A tyrosine on a helix, with aliphatic strand residues and acidic loop residues nearby, marks the site addressed here on a recombinase family protein from Enterococcus. The binder is a 113-residue nanobody. All structures are predicted, and every outcome rests on computed assessment of those interfaces rather than on measurement.

Target sequence: MKYGYVRVSTRSQFEKETYLKQIEILKAEGVLEDNIFIENVSGKNTKDRPVFNNLIEILKENDTLIVTKLDRLARNTADALKIAELLTSKNITLNILNMGILDNKPSGKLMFTMFSAFAEFERNLIAERMLEGREYKRQNDLD

Starting nanobody: QVQLQESGGGLVQPGGSLRLSCAASGTYSDILNAGWYRQAPGKERELVASILVYDDTKYAESVEGRFTISRDNVKNTLYLQMNSLKPEDTAMYYCRDRNFGSWGQGTQVTVSS

The two are predicted to dock like this:
């Protein structure tokens, strides 16, 4: 069975068009409307992602979870990798449409290796930006 | 953890109107992705109307123009306004929170002369 997960913020006027496009893309991938789960991160009691957690509890072996982009699933590649590892341990496929499929097949294992490399690269870029910010501030303070 | 309670069903003559209500309660009682469904005797449960997080609505072809789904986010209540009722609208009507898969117990709507 295919399931979709959509994350939105109702505080952003740009989110409606992005939201409608996510729904359209998920339906085109064969996700039934009843199997689309919608989380509003600006809603009450949503810090723990209760919709996502309920979806994880109902997913079964051989199901597929589809999201349109990585940032709809997780804040960064490392968190997405944790989610993918959990799903793969249950023989559930994770399909991140703009990046690839994470499953137990050889191609999915390749994607895990690539995601691990992306997570390390992402950490290094964040550290580089923080170092550049400190260097800029330090130079201005010496003057 | 959403509990749903439907109300507002009853017996009505053809051409009449009813308004169904679905009160949500519990920890996650915000109704973000929900719908009204109906099941006539001997038929499968079918979607009648749905409403999503930006008040985007969708209707079954058989009820479009006659039924209106709406939501009150203060009362956490979902509504179905049913106008120009026909005998084929006779069914048990259910509300559902799609995000948690919760169903109400249903409310009977009967349209007969």
């Amino acid at each position: 069975m295919k399931y979709g997960y959509v994350r939105v913020s109702t505080r952003s006027q740009f989110e409606k068009e992005t939201y409608l496009k996510q729904i359209e893309i998920l339906k085109a991938e064969g996700v039934l409307e009843d199997n689309i789960f919608i989380e509003n991160v600006s809603g009450k009691n949503t810090k723990d992602r209760p919709v996502f957690n309920n979806l994880i509890e109902i997913l079964k072996e051989n199901d597929t979870l589809i999201v349109t982009k990585l940032d709809r699933l997780a804040r960064n590649t490392a968190d997405a990798l944790k989610i993918a590892e959990l799903l793969t341990s249950k023989n559930i496929t994770l399909n991140i449409l703009n990046m690839g499929i994470l499953d137990n097949k050889p191609s999915g294992k390749l994607m895990f290796t690539m995601f691990s490399a992306f997570a390390e690269f992402e950490r290094n870029l964040i550290a580089e930006r923080m170092l550049e910010g400190r260097e800029y501030k330090r130079q201005n303070d010496l003057d | 953890q959403v509990q749903l309670q439907e109300s507002g069903g009853g017996l009505v003559q053809p051409g009449g109107s009813l308004r169904l209500s679905c009160a949500a309660s519990g920890t996650y009682s915000d109704i973000l992705n929900a719908g009204w469904y109906r099941q006539a005797p001997g038929k499968e449960r079918e979607l009648v109307a749905s409403i999503l997080v930006y008040d985007d609505t969708k209707y079954a072809e058989s009820v479009e123009g006659r039924f209106t789904i709406s939501r009150d986010n203060v009362k956490n209540t979902l509504y179905l306004q049913m106008n120009s009722l026909k005998p084929e609208d006779t069914a048990m009507y259910y509300c559902r929170d799609r995000n948690f898969g919760s169903w109400g117990q249903g409310t009977q709507v009967t349209v007969s002369s």

Numbering is sequential along each chain and follows no antibody scheme. Each round modifies the incumbent, the best design so far, and is compared with it.

## Round 1: position 99

N99T, in CDR3, is predicted to be very harmful. The binder's Asn99 hydrogen-bonds to the backbone of target Ile38, rests against Val51 and uses its own backbone to bond to target Asn54. The variant cannot be placed reliably. Threonine branches close to the main chain and lacks an amide, so it probably cannot reproduce the bond to the target strand.

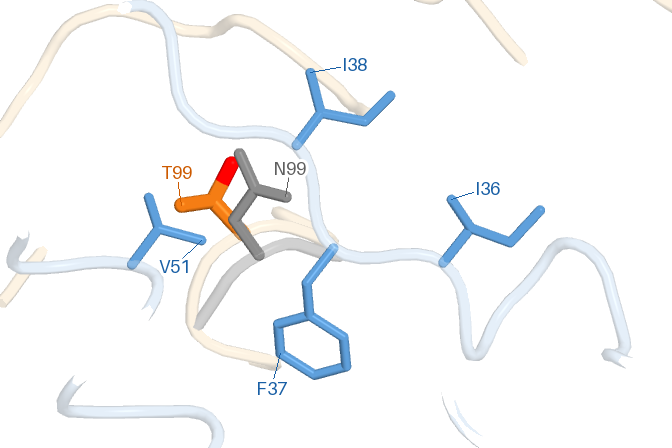
N99T near target Ile36, Phe37, Ile38 and Val51, with the old side chain gray, the new one orange and target residues blue. The close-ups each come from a single predicted structure, whose polar contacts are dashed; the text counts only contacts that most of the models share.

## Round 2: position 98

R98L is expected to reduce affinity sharply. Arg98 of CDR3 forms salt bridges with the target's Glu33 and Asp34, and with leucine no dependable binding mode emerges. A shorter, uncharged side chain presumably leaves these carboxylates short of a partner.

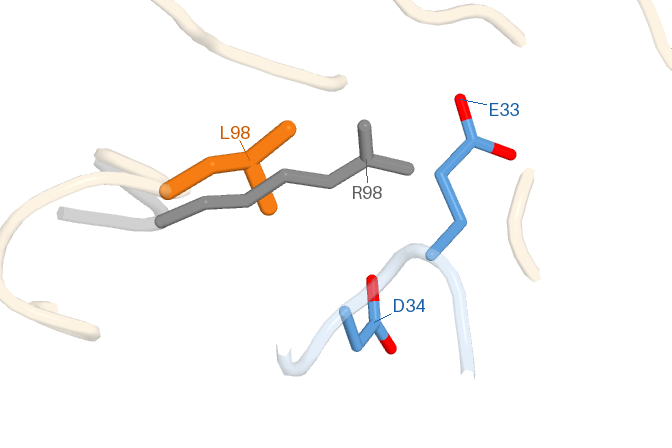
R98L, laid onto the earlier design's pose, with target Glu33 and Asp34.

## Round 3: positions 54 and 56

Y54P with D56K, both in CDR2, is computed to be unfavorable. The binder's Tyr54 lies against target Thr10, Glu15, Lys16 and Tyr19 and hydrogen-bonds to the Ser9 backbone, while its Asp56 pairs with Lys16. The variant's placement is uncertain. Proline removes the aromatic ring and lysine reverses the charge facing Lys16, so either could be responsible.

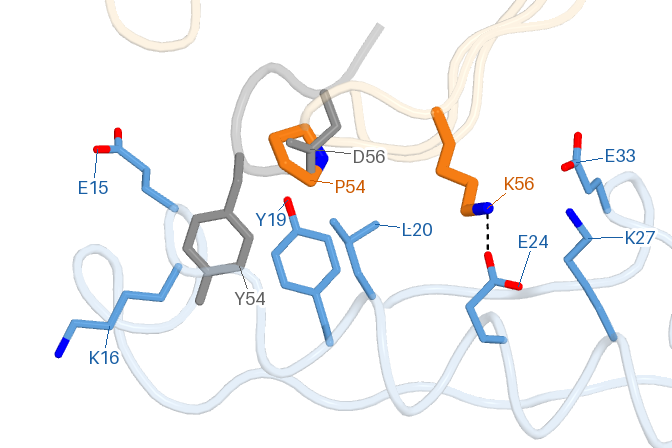
Y54P and D56K with target residues including Glu15, Lys16, Tyr19 and Leu20.

## Round 4: positions 28 and 99

Together, Y28W and N99H are predicted to destabilize the complex. Tyr28 in CDR1 normally contacts target Asn45 and Pro50, and Asn99 bonds to the target's Ile38 backbone. Both replacements are bulkier and may fit poorly, but the model yields no trustworthy arrangement and their effects cannot be separated.

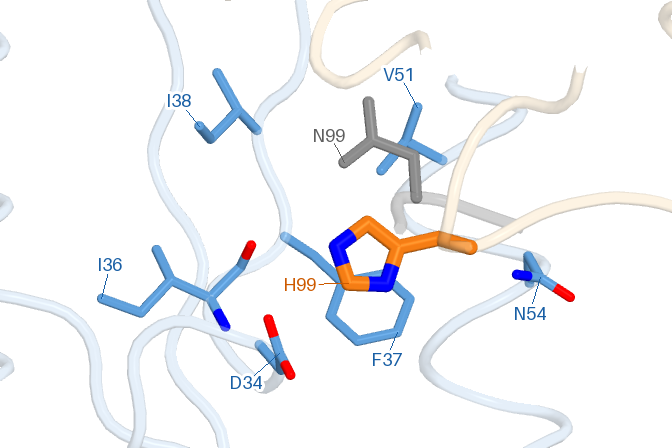
N99H with target residues including Ile38, Val51 and Asn54.

## Round 5: position 52

L52P is computed to be strongly unfavorable. Leu52 of CDR2 leans on the target's Tyr19, whereas the proline variant has no well-defined position on the target. Proline restricts the backbone and removes its amide hydrogen, which could distort the start of the loop.

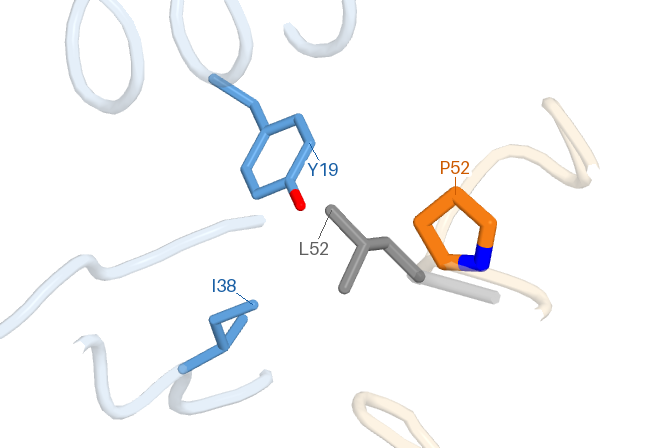
L52P with target Tyr19 and Ile38.

## Round 6: positions 30 and 54

Combining D30Y with Y54D is expected to reduce affinity greatly. Asp30 in CDR1 only grazes target Lys44, while the binder's Tyr54 has broad contact around target Tyr19. The variant does not dock convincingly. Replacing that ring with a small carboxylate near target Glu15 is a plausible cause, though it is not tested alone.

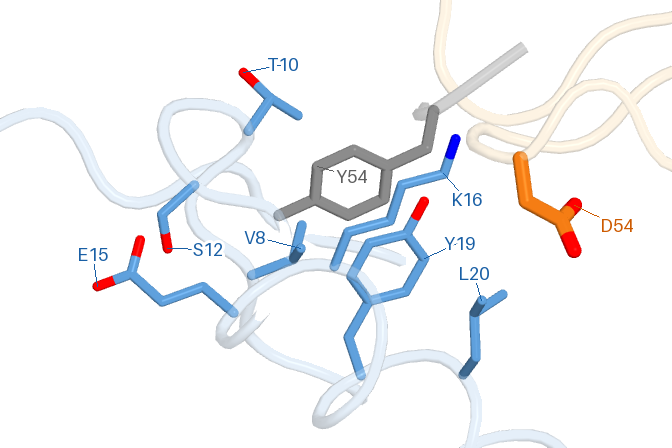
Y54D with target residues including Thr10, Glu15, Lys16 and Tyr19.

## Round 7: position 54

Y54F is predicted to be helpful. The binder's ring gives up its hydrogen bond to the target's Ser9 backbone and its contact with Glu15, keeps Thr10, Lys16 and Tyr19, and now reaches Val8, which the binder's Val53 releases. The binder's Asp56 also gains a hydrogen bond to Tyr19 and contact with Leu20. The ring therefore appears to matter more than the hydroxyl, and may settle better against nonpolar surface without it. Y54F enters the incumbent.

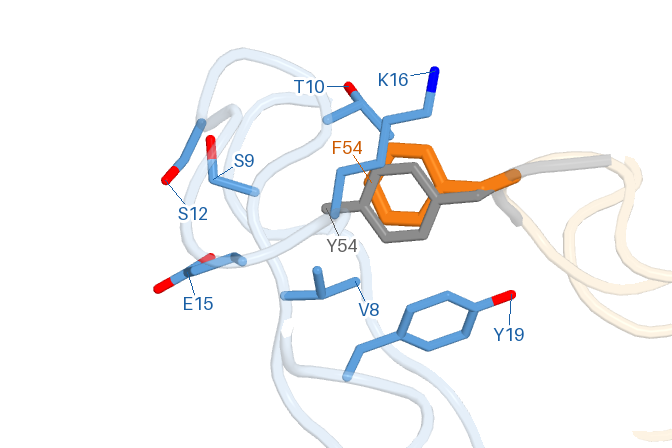
Y54F with target residues including Val8, Ser9, Thr10, Lys16 and Tyr19.

## Round 8: position 29

S29A is predicted to be harmless, with no clear benefit. Neither serine nor alanine at this CDR1 position touches the target consistently, which fits the unchanged outcome. The incumbent keeps Ser29.

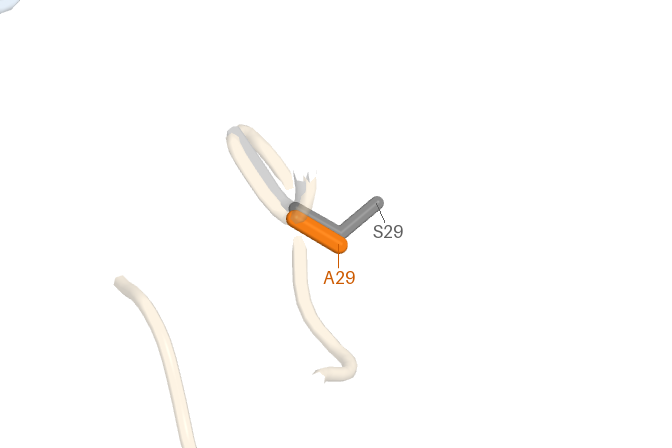
S29A, with no target residue close enough to be drawn.

## Round 9: position 52

L52T is predicted to destabilize the complex severely. The incumbent's Leu52 contacts target Tyr19, and the threonine variant finds no reliable placement. A smaller, more polar side chain may cover the ring inadequately in this setting, although there are no new contacts to confirm it. Leu52 stays.

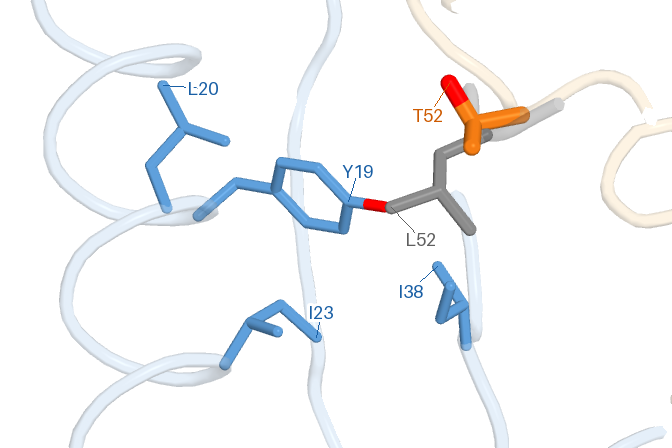
L52T with target Tyr19, Leu20, Ile23 and Ile38.

## Round 10: positions 54 and 98

F54Y with R98N is computed to be highly unfavorable. The restored tyrosine regains the bond to target Ser9 but loses Val8 and Thr10. The binder's Asn98 merely brushes target Asp34 and Phe37, where arginine made a salt bridge to Asp34. Among other shifts, the binder's Leu52 and Asp56 lose their respective contact and hydrogen bond with Tyr19. Rounds 2 and 7 suggest that both substitutions contribute.

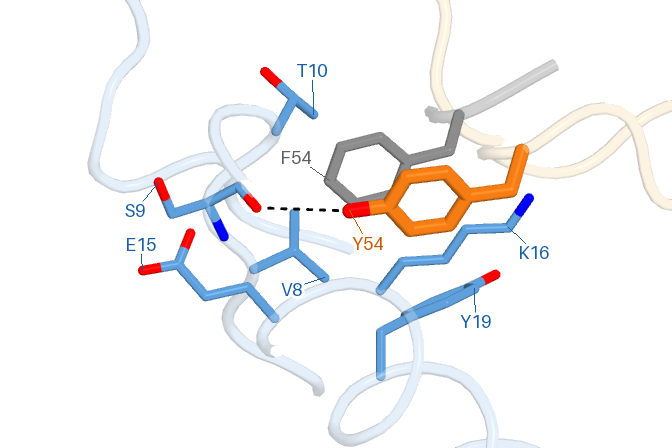
F54Y with target residues including Val8, Ser9, Thr10 and Tyr19.

## Round 11: positions 30 and 54

The pair D30Y and F54E is predicted to be harmful. The binder's Tyr30 makes fuller contact with target Lys44 than aspartate did, and its Arg98 recovers a salt bridge to target Glu33. However, the binder's Glu54 retains only Thr10, losing Val8, Lys16 and Tyr19. The missing aromatic surface probably outweighs the gains.

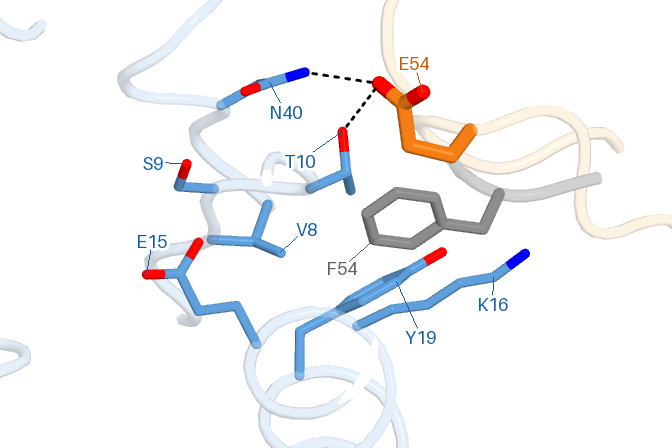
F54E with target residues including Val8, Thr10, Lys16 and Tyr19.

## Round 12: positions 30 and 58

A large reduction in affinity is expected from D30I with K58P. The binder's Asp30 barely reaches target Lys44, and its Lys58 in CDR2 forms a salt bridge with target Glu33, despite lying near the like-charged Lys27. The variant's binding mode is unresolved. Proline would remove that bridge and could strain the backbone, but a role for isoleucine is not excluded.

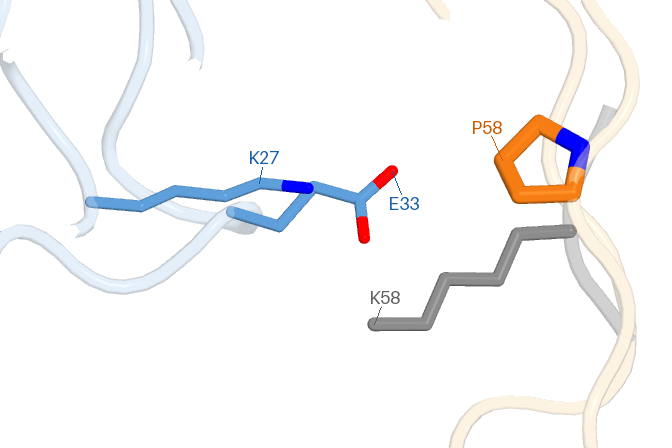
K58P with target Lys27 and Glu33.

## Round 13: position 32

L32V, in CDR1, is expected to enhance affinity. The binder's Leu32 only skims target Ile38 and Asn40, whereas valine sits firmly against both. The binder's Leu52 also gains contact with Ile38, while its Val53 shifts from Ile38 to Asn40. The shorter side chain may let the loops seat more snugly on this strand. L32V is carried forward.

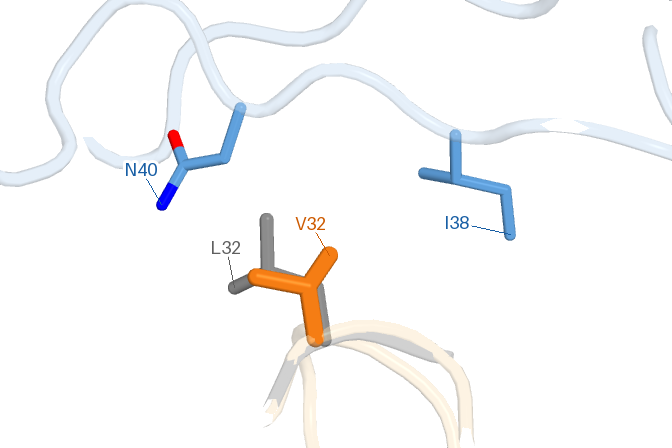
L32V with target Ile38 and Asn40.

## Round 14: positions 52 and 56

L52T with D56V is predicted to stabilize the complex. The binder's Thr52 keeps contact with target Ile38 and hydrogen-bonds to Tyr19, a role previously filled by Asp56. Val56 retains contact with target Tyr19 and Leu20, now through a nonpolar side chain. The binder's Val53 leaves Asn40 for Val8, Thr10 and Ile38.

In round 9, L52T alone is predicted to be very harmful, so its effect evidently depends on context. Positions 52 and 56 may be trading polar and nonpolar roles around Tyr19, although Val32 is also new since that round. Both substitutions join the incumbent.

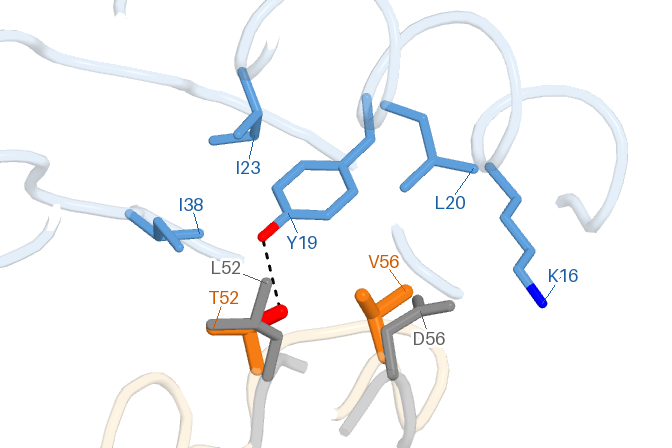
L52T and D56V with target Lys16, Tyr19, Leu20, Ile23 and Ile38.

## Round 15: positions 29 and 34

S29A with A34M is computed to be neutral. Neither CDR1 position contacts the target steadily before or after. The binder's Asp30 loses a hydrogen bond to the target's Lys44 backbone and its Val32 loses Ile38, without an evident net effect. Neither substitution is retained.

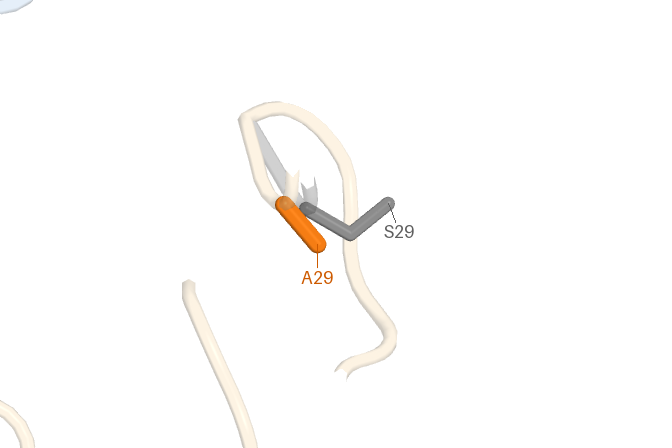
S29A, with no target residue near enough to appear.

## Final design and requirements of the site

The best design is that of round 14, carrying L32V, L52T, Y54F and D56V. It is predicted to bind far better than the starting nanobody, and its interface is modelled with confidence.

Final nanobody: QVQLQESGGGLVQPGGSLRLSCAASGTYSDIVNAGWYRQAPGKERELVASITVFDVTKYAESVEGRFTISRDNVKNTLYLQMNSLKPEDTAMYYCRDRNFGSWGQGTQVTVSS

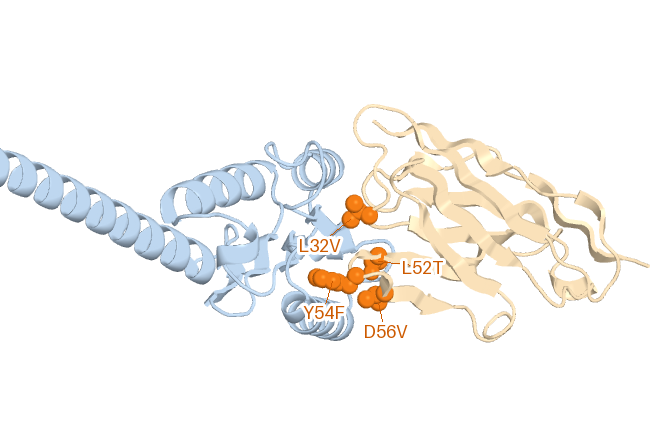
The final complex, with the target pale blue, the binder pale orange and side chains that differ from the start as orange spheres.

The predictions favor a largely nonpolar CDR2 around target Tyr19. Binder position 54 does best with an aromatic ring, preferably phenylalanine, spanning target Val8, Thr10, Lys16 and Tyr19. Threonine at 52 supplies a hydrogen bond to Tyr19, but is favored only in the design that also has valine at 56 and 32. The compact Val32 suits target Ile38 and Asn40.

Elsewhere, the models favor keeping the binder's Lys58, Arg96 and Arg98 opposite target Glu33 and Asp34, and its Asn99 bonded to the Ile38 backbone. The binder's Asn33, Tyr37 and Phe100 also hold contacts throughout from start to final design, though they are untested. The predictions argue against removing the charge at 98 or replacing the amide at 99, and every variant with proline in CDR2 or an acid at 54 is computed to be unfavorable. The substitutions tried at 29 and 34, which make no steady contact, offer no predicted gain.